Biochemist: The target is OBody AM3L15, from Pyrobaculum aerophilum: VSPKKTHWTAEITPNLHGSEVVVAGWVAHLGDYGRVKIVKVSDREGGAAVPVYLERGKTPDHLFKVFAELSREDVVVIKGIVEAGWPVALDTGVEIFPSEIWILNKAKPLPID

The starting antibody Fv, numbered sequentially along each chain, is: VH: EVQLVESGGGLVQPGGSLRLSCAASGFTSLRYAIHWVRQAPGKGLEWVGWIIDFIGKTDYADSVKGRFTISADTSKNTAYLQMNSLRAEDTAVYYCARQEGLRFYWGQGTLVTVSS VL: DIQMTQSPSSLSASVGDRVTITCRASQDINIRLAWYQQKPGKAPKLLIYSASRLESGVPSRFSGSGSGTDFTLTISSLQPEDFATYYCQQSYSTPLTFGQGTKVEIK

Here is the predicted structure of the unmutated complex.
Amino acid sequence: VSPKKTHWTAEITPNLHGSEVVVAGWVAHLGDYGRVKIVKVSDREGGAAVPVYLERGKTPDHLFKVFAELSREDVVVIKGIVEAGWPVALDTGVEIFPSEIWILNKAKPLPID
Amino acid sequence: EVQLVESGGGLVQPGGSLRLSCAASGFTSLRYAIHWVRQAPGKGLEWVGWIIDFIGKTDYADSVKGRFTISADTSKNTAYLQMNSLRAEDTAVYYCARQEGLRFYWGQGTLVTVSS
Amino acid sequence: DIQMTQSPSSLSASVGDRVTITCRASQDINIRLAWYQQKPGKAPKLLIYSASRLESGVPSRFSGSGSGTDFTLTISSLQPEDFATYYCQQSYSTPLTFGQGTKVEIK
């Protein structure tokens, strides 16, 4: 059973650095840089998506299999630790280092992706 | 124990070139940025530029754009600052700083003197 | 570019004094501000990140406050080892910029 949401994505701010949070929303963006993977999660149209980073050697290995099954617009629940100050999160100032990723609903494939 | 060591500083004439290295050891994170920051004698700190190693994205201060290039060789855990068309005002101690999230690790610096 | 202006440029204080250094950004940077201490001949040392969060291993007499454009570093009870120059730095956008520095001299 997936964990219950604790925060809206807009509430994930640098003040939460070091805190465990659970966010729920859809996959707004996927980035694959080999040993580092990025999922951006949004829970409102027009709002900034919260980046979630998977890193080989630190992130539990099974989450990389979950990442491989993700598509944009999938509905997900992500549990993890908030980290502030990473350079690639300059637009939001925060990121989530995940311990759990749940796929609640698979979106239809995008026609031009 | 983590460590950053800069090397490659020295005396160079105006218009010359010099390549600085920033060798990292003991680090395990794959998500990091390398910053170059310089400090002219008796002056404050000036950010020179950065590279986000896992994406290769770089950016530079206006004072060095077009003359300086930052690169990295992940197989050697080393970042580089290539400095071309050097000017007297580039004289400074050059620091590399490795950013892993909120953690910053600094090297000891290497002196670059641009003088005829 | 975001300009960072520190005040004062230098100060002298006695051991035990409360010292306050301010930093103003030329535009809103939220809380993306860091404070550094630098001693002669040494690399800068991070003290405060995200405006108010104390870096691991930094004594609790150091504290930071502020958001938006106005930020303060406070040393609640100055110690002899606090003789140094202090810099603020914004991490809101590139180019990353530093204040001009505040030299703290211990009498």

Structural biologist: All the structures and binding effects we discuss are computed, not measured.

Biochemist: The first mutant has leucine in place of heavy Phe54 and glutamine in place of both heavy Gly101 and Leu102. Does it bind less or more avidly than the starting design?

Structural biologist: Less avidly, by prediction. Originally, Phe54 rests against target Tyr33, Val36 and Tyr53, and Leu102 against target His17, Ala84 and Gly85. The mutant has no reliable pose, so lost hydrophobic packing is only a guess.

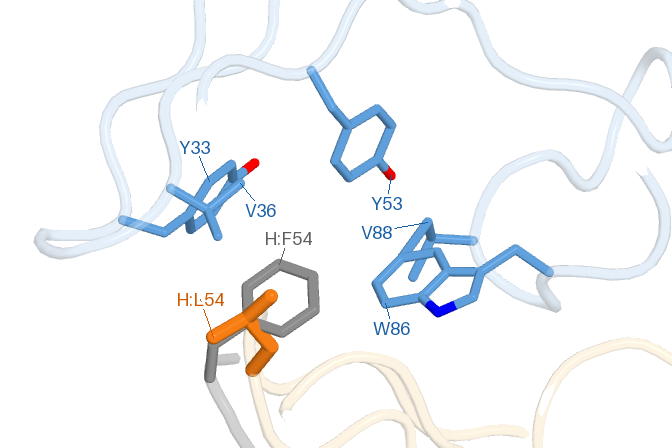
Leucine in place of heavy Phe54 near target Tyr33, Val36 and Tyr53, with the old side chain gray, the new orange and the target blue. Throughout, dashed lines are the polar contacts of just the one model drawn; the text goes by what most predictions agree on, which may be fewer bonds.

Biochemist: Rate valine in place of heavy Arg31.

Structural biologist: Neutral, the prediction says, so the starting design remains the current lead. Valine gives up salt bridges to target Glu55, Glu83 and Glu95 and contact with Phe97, but still touches Val36, Tyr53, Glu55 and Trp86. Packing apparently matters more here than charge.

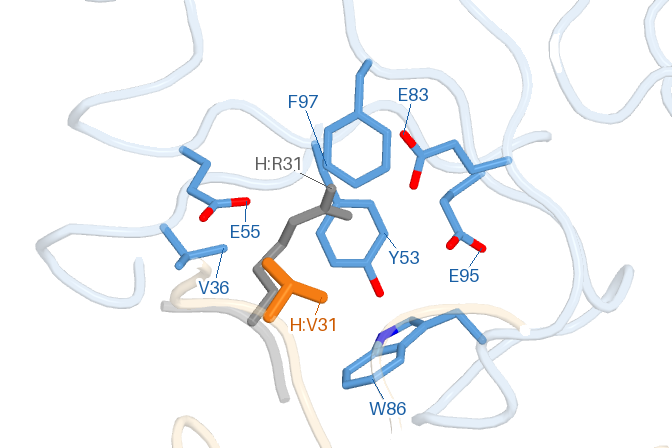
Valine in place of heavy Arg31, amid target Val36, Tyr53, Glu55 and Trp86.

Biochemist: Is binding unaffected by aspartate in place of heavy Leu30, histidine in place of heavy Gly101 and leucine in place of light Tyr49?

Structural biologist: No, predicted binding drops sharply. Leu30 lies against target Arg35 and Glu55, where aspartate might be repelled by the glutamate. Gly101 skims target Ala84 to Trp86, perhaps leaving little room, and Tyr49 has no steady contact. Without a dependable pose, the culprit is unclear.

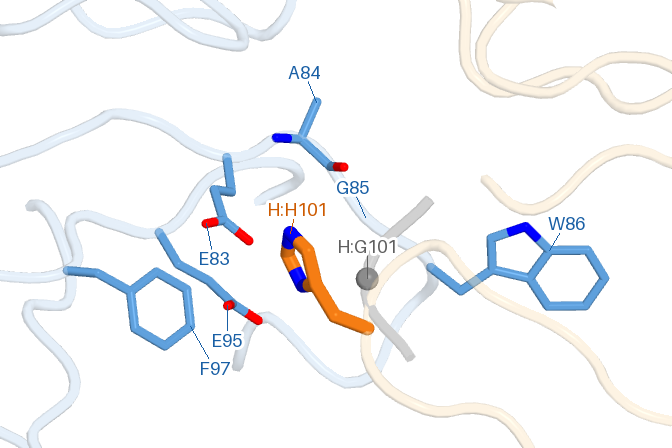
Histidine in place of heavy Gly101, beside target Ala84, Gly85 and Trp86.

Biochemist: Is binding better with proline in place of heavy Ala33, or not?

Structural biologist: It's predicted to be far worse, with no trustworthy pose. Alanine only brushes target Pro87, which hardly explains that. Proline removes a backbone NH and restricts the chain, so it may distort CDR-H1.

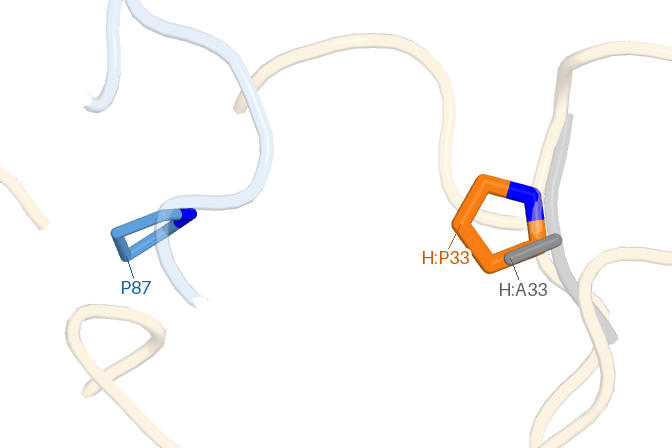
Proline in place of heavy Ala33, near target Pro87.

Biochemist: Take valine in place of heavy Phe54, phenylalanine in place of heavy Ile55 and histidine in place of heavy Leu102. Do they weaken or strengthen binding?

Structural biologist: They weaken it in the model, and the pose is uncertain. Phe54 and Ile55 normally share target Tyr33, and moving the ring along one position may spoil that fit, though the edit at 102 could also contribute.

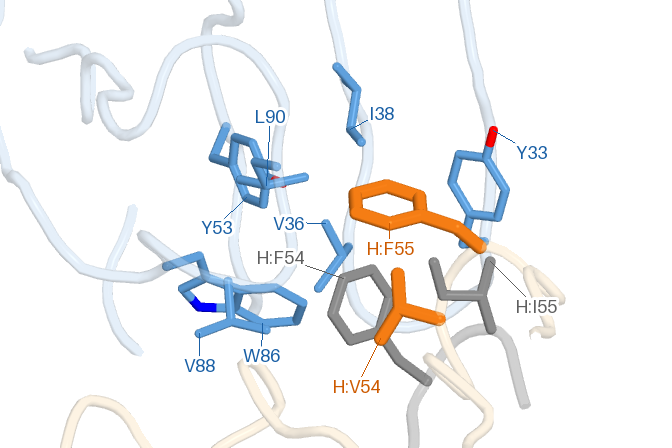
Valine in place of heavy Phe54 and phenylalanine in place of heavy Ile55, near target Tyr33 and Val36.

Biochemist: Do we get a better binder with phenylalanine in place of heavy Arg31, histidine in place of light Arg53 and aspartate in place of light Tyr92?

Structural biologist: No, a much poorer one is predicted, with no convincing pose. Both original light residues have little or no target contact. Since heavy 31 tolerates valine, lost salt bridges seem an insufficient explanation; a rigid ring may fit badly, but that edit isn't isolated.

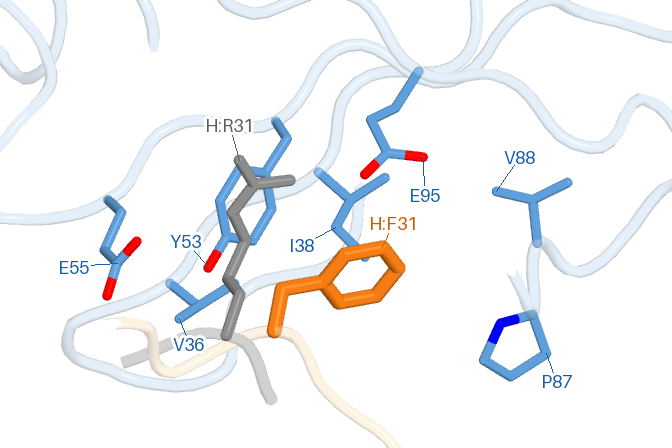
Phenylalanine in place of heavy Arg31, near target Val36, Tyr53 and Glu55.

Biochemist: With arginine in place of heavy Ser29, isoleucine in place of heavy Arg31 and serine in place of heavy Leu102, is binding less or more avid?

Structural biologist: More avid, as modelled, and this becomes the current lead. Arg29 turns serine's hydrogen bond with target Glu55 into a salt bridge. Ile31 loses the old arginine's salt bridges but keeps its packing, including target Phe97, which valine misses. Ser102 trades packing for a hydrogen bond to target Ala84's backbone. The credit can't be divided.

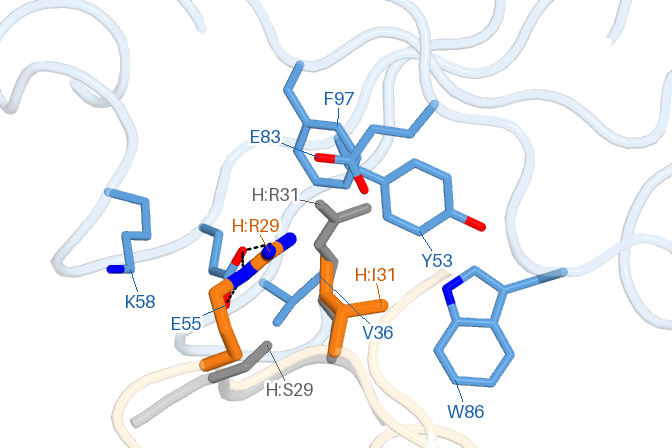
Arginine in place of heavy Ser29 and isoleucine in place of heavy Arg31, with target Glu55, Lys58 and Phe97.

Biochemist: How would you rate serine in place of light Arg53?

Structural biologist: Most likely neutral, by prediction, and it isn't kept. Arginine's contact with target His17 disappears, as does heavy Trp50's with target Val88, so both look dispensable.

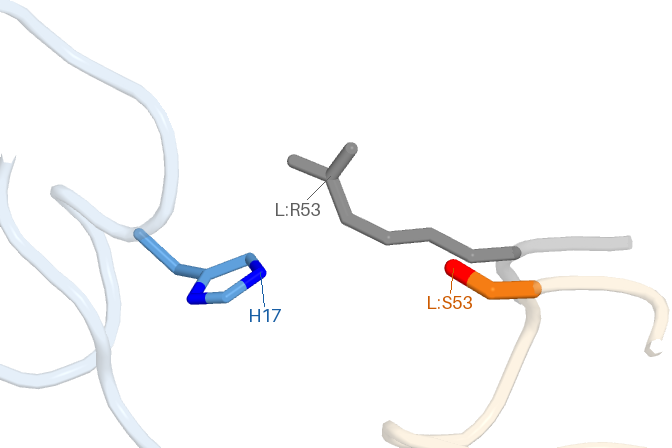
Serine in place of light Arg53, near target His17.

Biochemist: Would methionine in place of heavy Tyr32 leave binding unaffected?

Structural biologist: No, it's expected to fall. Tyrosine just grazes target Trp86, and methionine makes no steady contact. However, heavy Leu30 loses target Arg56 and heavy Phe54 loses target Tyr53, suggesting the ring helps position its neighbours.

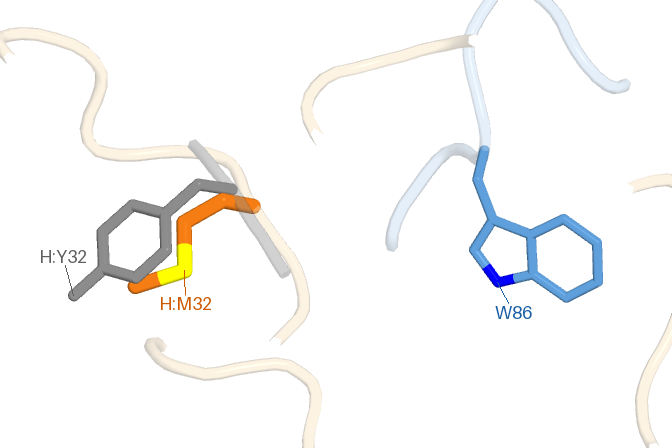
Methionine in place of heavy Tyr32, near target Trp86.

Biochemist: Is binding better after phenylalanine in place of light Arg32?

Structural biologist: Better, yes, in the prediction, making this the current lead. Arginine hydrogen-bonds to the backbone of target Gly85, whereas phenylalanine lies across Pro14, Ala84, Gly85 and Gly93. That patch has no charged side chains and seems to reward nonpolar cover, even though heavy Phe54 loses target Tyr53.

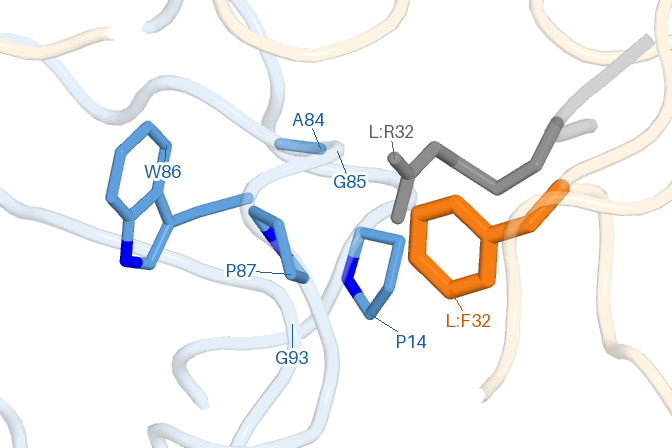
Phenylalanine in place of light Arg32, with target Pro14, Ala84, Gly85 and Gly93.

Biochemist: Consider arginine in place of heavy Tyr32, phenylalanine in place of light Ile31 and glutamine in place of light Arg53. Weaker or stronger?

Structural biologist: Much weaker, as computed. Heavy Arg32 reaches target Tyr53 and forms a salt bridge with Glu95, but the pose shifts and heavy Ile31 leaves target Val36 and Tyr53. The edited light positions lose target Pro14 and His17. One ion pair apparently can't repay that packing.

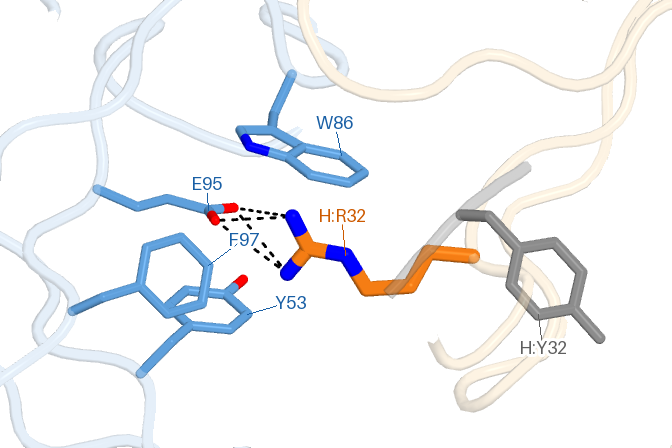
Arginine in place of heavy Tyr32, near target Tyr53, Trp86 and Glu95.

Biochemist: Does a mutant with phenylalanine in place of heavy Tyr32, leucine in place of heavy Phe54 and valine in place of heavy Gly101 beat the current lead?

Structural biologist: No, it's a far poorer binder by prediction. Phe32 grazes target Trp86 as tyrosine does. Leu54 keeps target Tyr33 and Val36 but loses Ile38 and Trp86. Val101 adds contacts from target Glu83 to Trp86, yet heavy Arg29 loses its packing against target Glu55, so the added bulk may be intruding.

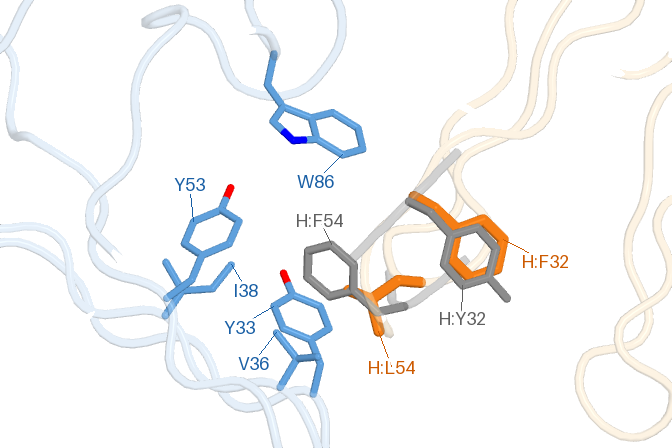
Leucine in place of heavy Phe54 and phenylalanine in place of heavy Tyr32, with target Tyr33, Ile38 and Trp86.

Biochemist: Is binding less or more avid with asparagine in place of heavy Ile31, phenylalanine in place of heavy Ala33 and leucine in place of light Phe32?

Structural biologist: Less avid, the model suggests. Asn31 hydrogen-bonds to target Tyr53 and Glu95 but abandons Val36, Glu55 and Phe97. Heavy Phe33 settles against target Pro87, while light Leu32 retains only target Pro14. Reduced hydrophobic packing may be the cost, without implicating any one edit.

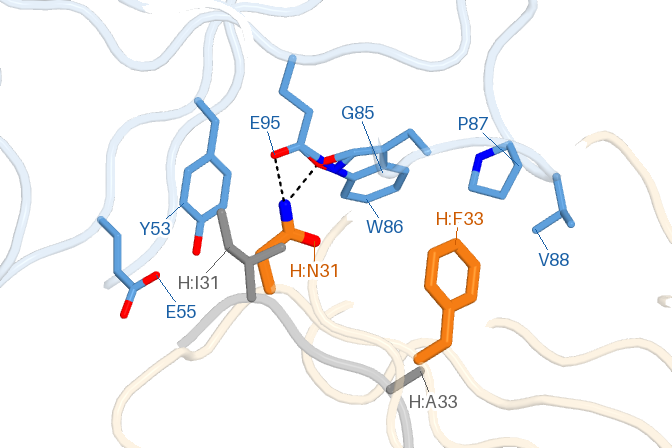
Asparagine in place of heavy Ile31 and phenylalanine in place of heavy Ala33, near target Tyr53, Pro87 and Glu95.

Biochemist: Rate histidine in place of heavy Arg29, glutamate in place of heavy Gln99 and alanine in place of heavy Ser102.

Structural biologist: Very harmful, by prediction. Position 29 loses its salt bridges to target Glu55 and Glu83, and Ala102 has no steady contact. Gln99 hydrogen-bonds to target Gly85's backbone, but Glu99 pairs with target Arg35 and Arg56 in a different pose. The new bridges seem to come at the original interface's expense.

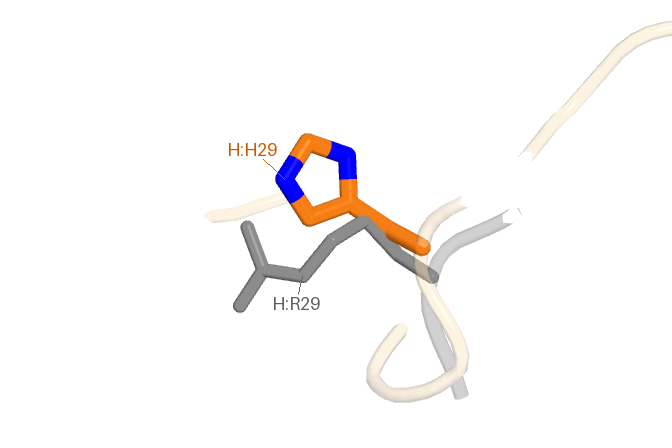
Histidine in place of heavy Arg29, with the old binder overlaid on the new pose and no target residue close enough to draw.

Biochemist: Is binding unchanged with glutamate in place of heavy Thr28 and leucine in place of both light Phe32 and light Tyr92?

Structural biologist: No, predicted binding rises, and this becomes the current lead. The edited residues' contacts don't explain it: Glu28 has no steady partner, Leu32 keeps only target Pro14 and Ala84, and Leu92 brushes target Leu90 instead of Val88. The gain may be indirect, since heavy Arg29 and Glu100 now touch target Trp86, and heavy Ile52 meets target Pro87.

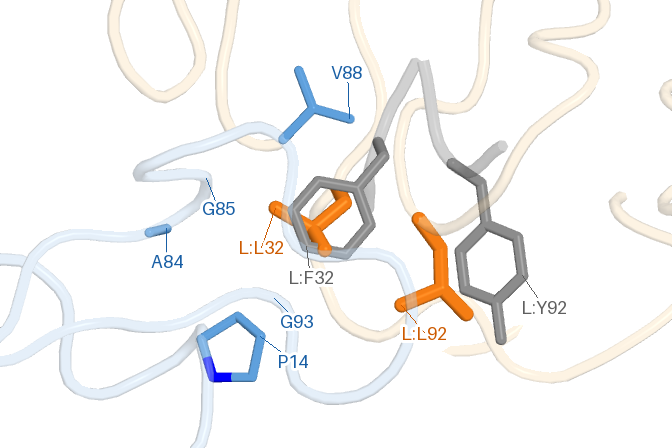
Leucine in place of light Phe32 and light Tyr92, near target Pro14, Ala84 and Val88.

Biochemist: Is binding better with lysine in place of heavy Arg29, asparagine in place of heavy Tyr32 and leucine in place of heavy Ser102?

Structural biologist: No, the prediction is far worse. Lys29 loses the salt bridge to target Glu55 and the packing on Trp86, yet stays near the like-charged Lys58. Asn32 only skims target Pro87, and heavy Leu30 loses target Arg56. Leu102 regains the starting contacts, evidently without compensating.

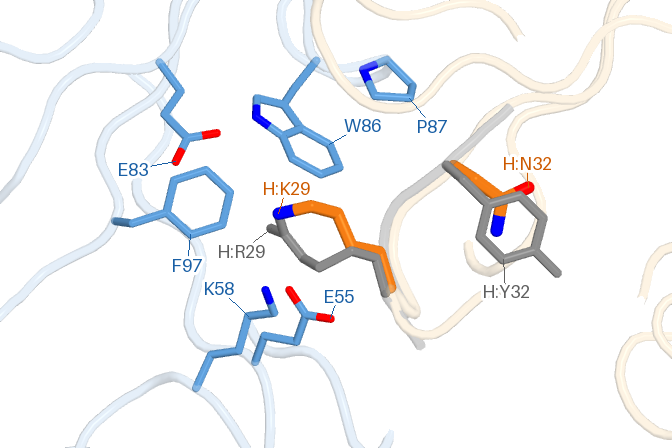
Lysine in place of heavy Arg29 and asparagine in place of heavy Tyr32, near target Glu55, Lys58 and Trp86.

Biochemist: Which design is best overall?

Structural biologist: The current lead, with heavy Glu28, Arg29, Ile31 and Ser102 and light Leu32 and Leu92. It has a confidently modelled interface and far better predicted binding than the start: VH: EVQLVESGGGLVQPGGSLRLSCAASGFERLIYAIHWVRQAPGKGLEWVGWIIDFIGKTDYADSVKGRFTISADTSKNTAYLQMNSLRAEDTAVYYCARQEGSRFYWGQGTLVTVSS VL: DIQMTQSPSSLSASVGDRVTITCRASQDINILLAWYQQKPGKAPKLLIYSASRLESGVPSRFSGSGSGTDFTLTISSLQPEDFATYYCQQSLSTPLTFGQGTKVEIK

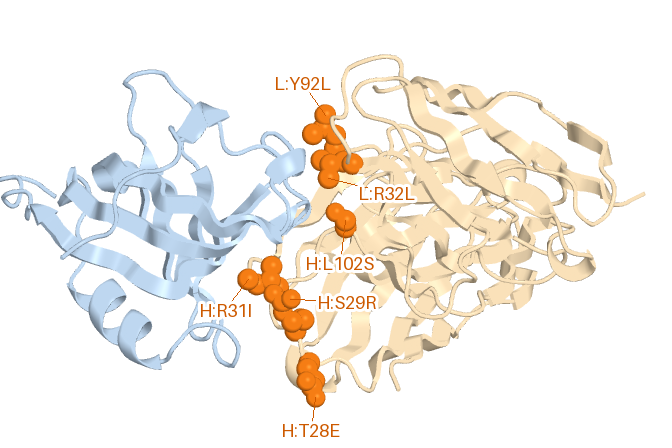
The final complex, with the target pale blue, the binder pale orange and side chains that differ from the start as orange spheres.

Biochemist: What does this target want from a binder?

Structural biologist: The predictions favor hydrophobic packing supported by a few polar contacts. In the heavy chain, that means arginine at 29 for target Glu55, leucine at 30 beside it, and isoleucine at 31 against target Val36, Tyr53, Trp86 and Phe97. Phe54 and Ile55 cover target Tyr33, while Ser102's backbone hydrogen-bonds to target Ala84. The light chain does best with nonpolar residues at 31 and 32 over target Pro14.

The predictions disfavor proline at heavy 33 and methionine at heavy 32. Replacing heavy Arg29, Phe54 or Gly101 also looks risky, though that evidence comes only from combined edits. Avoid adding salt bridges that displace the existing packing.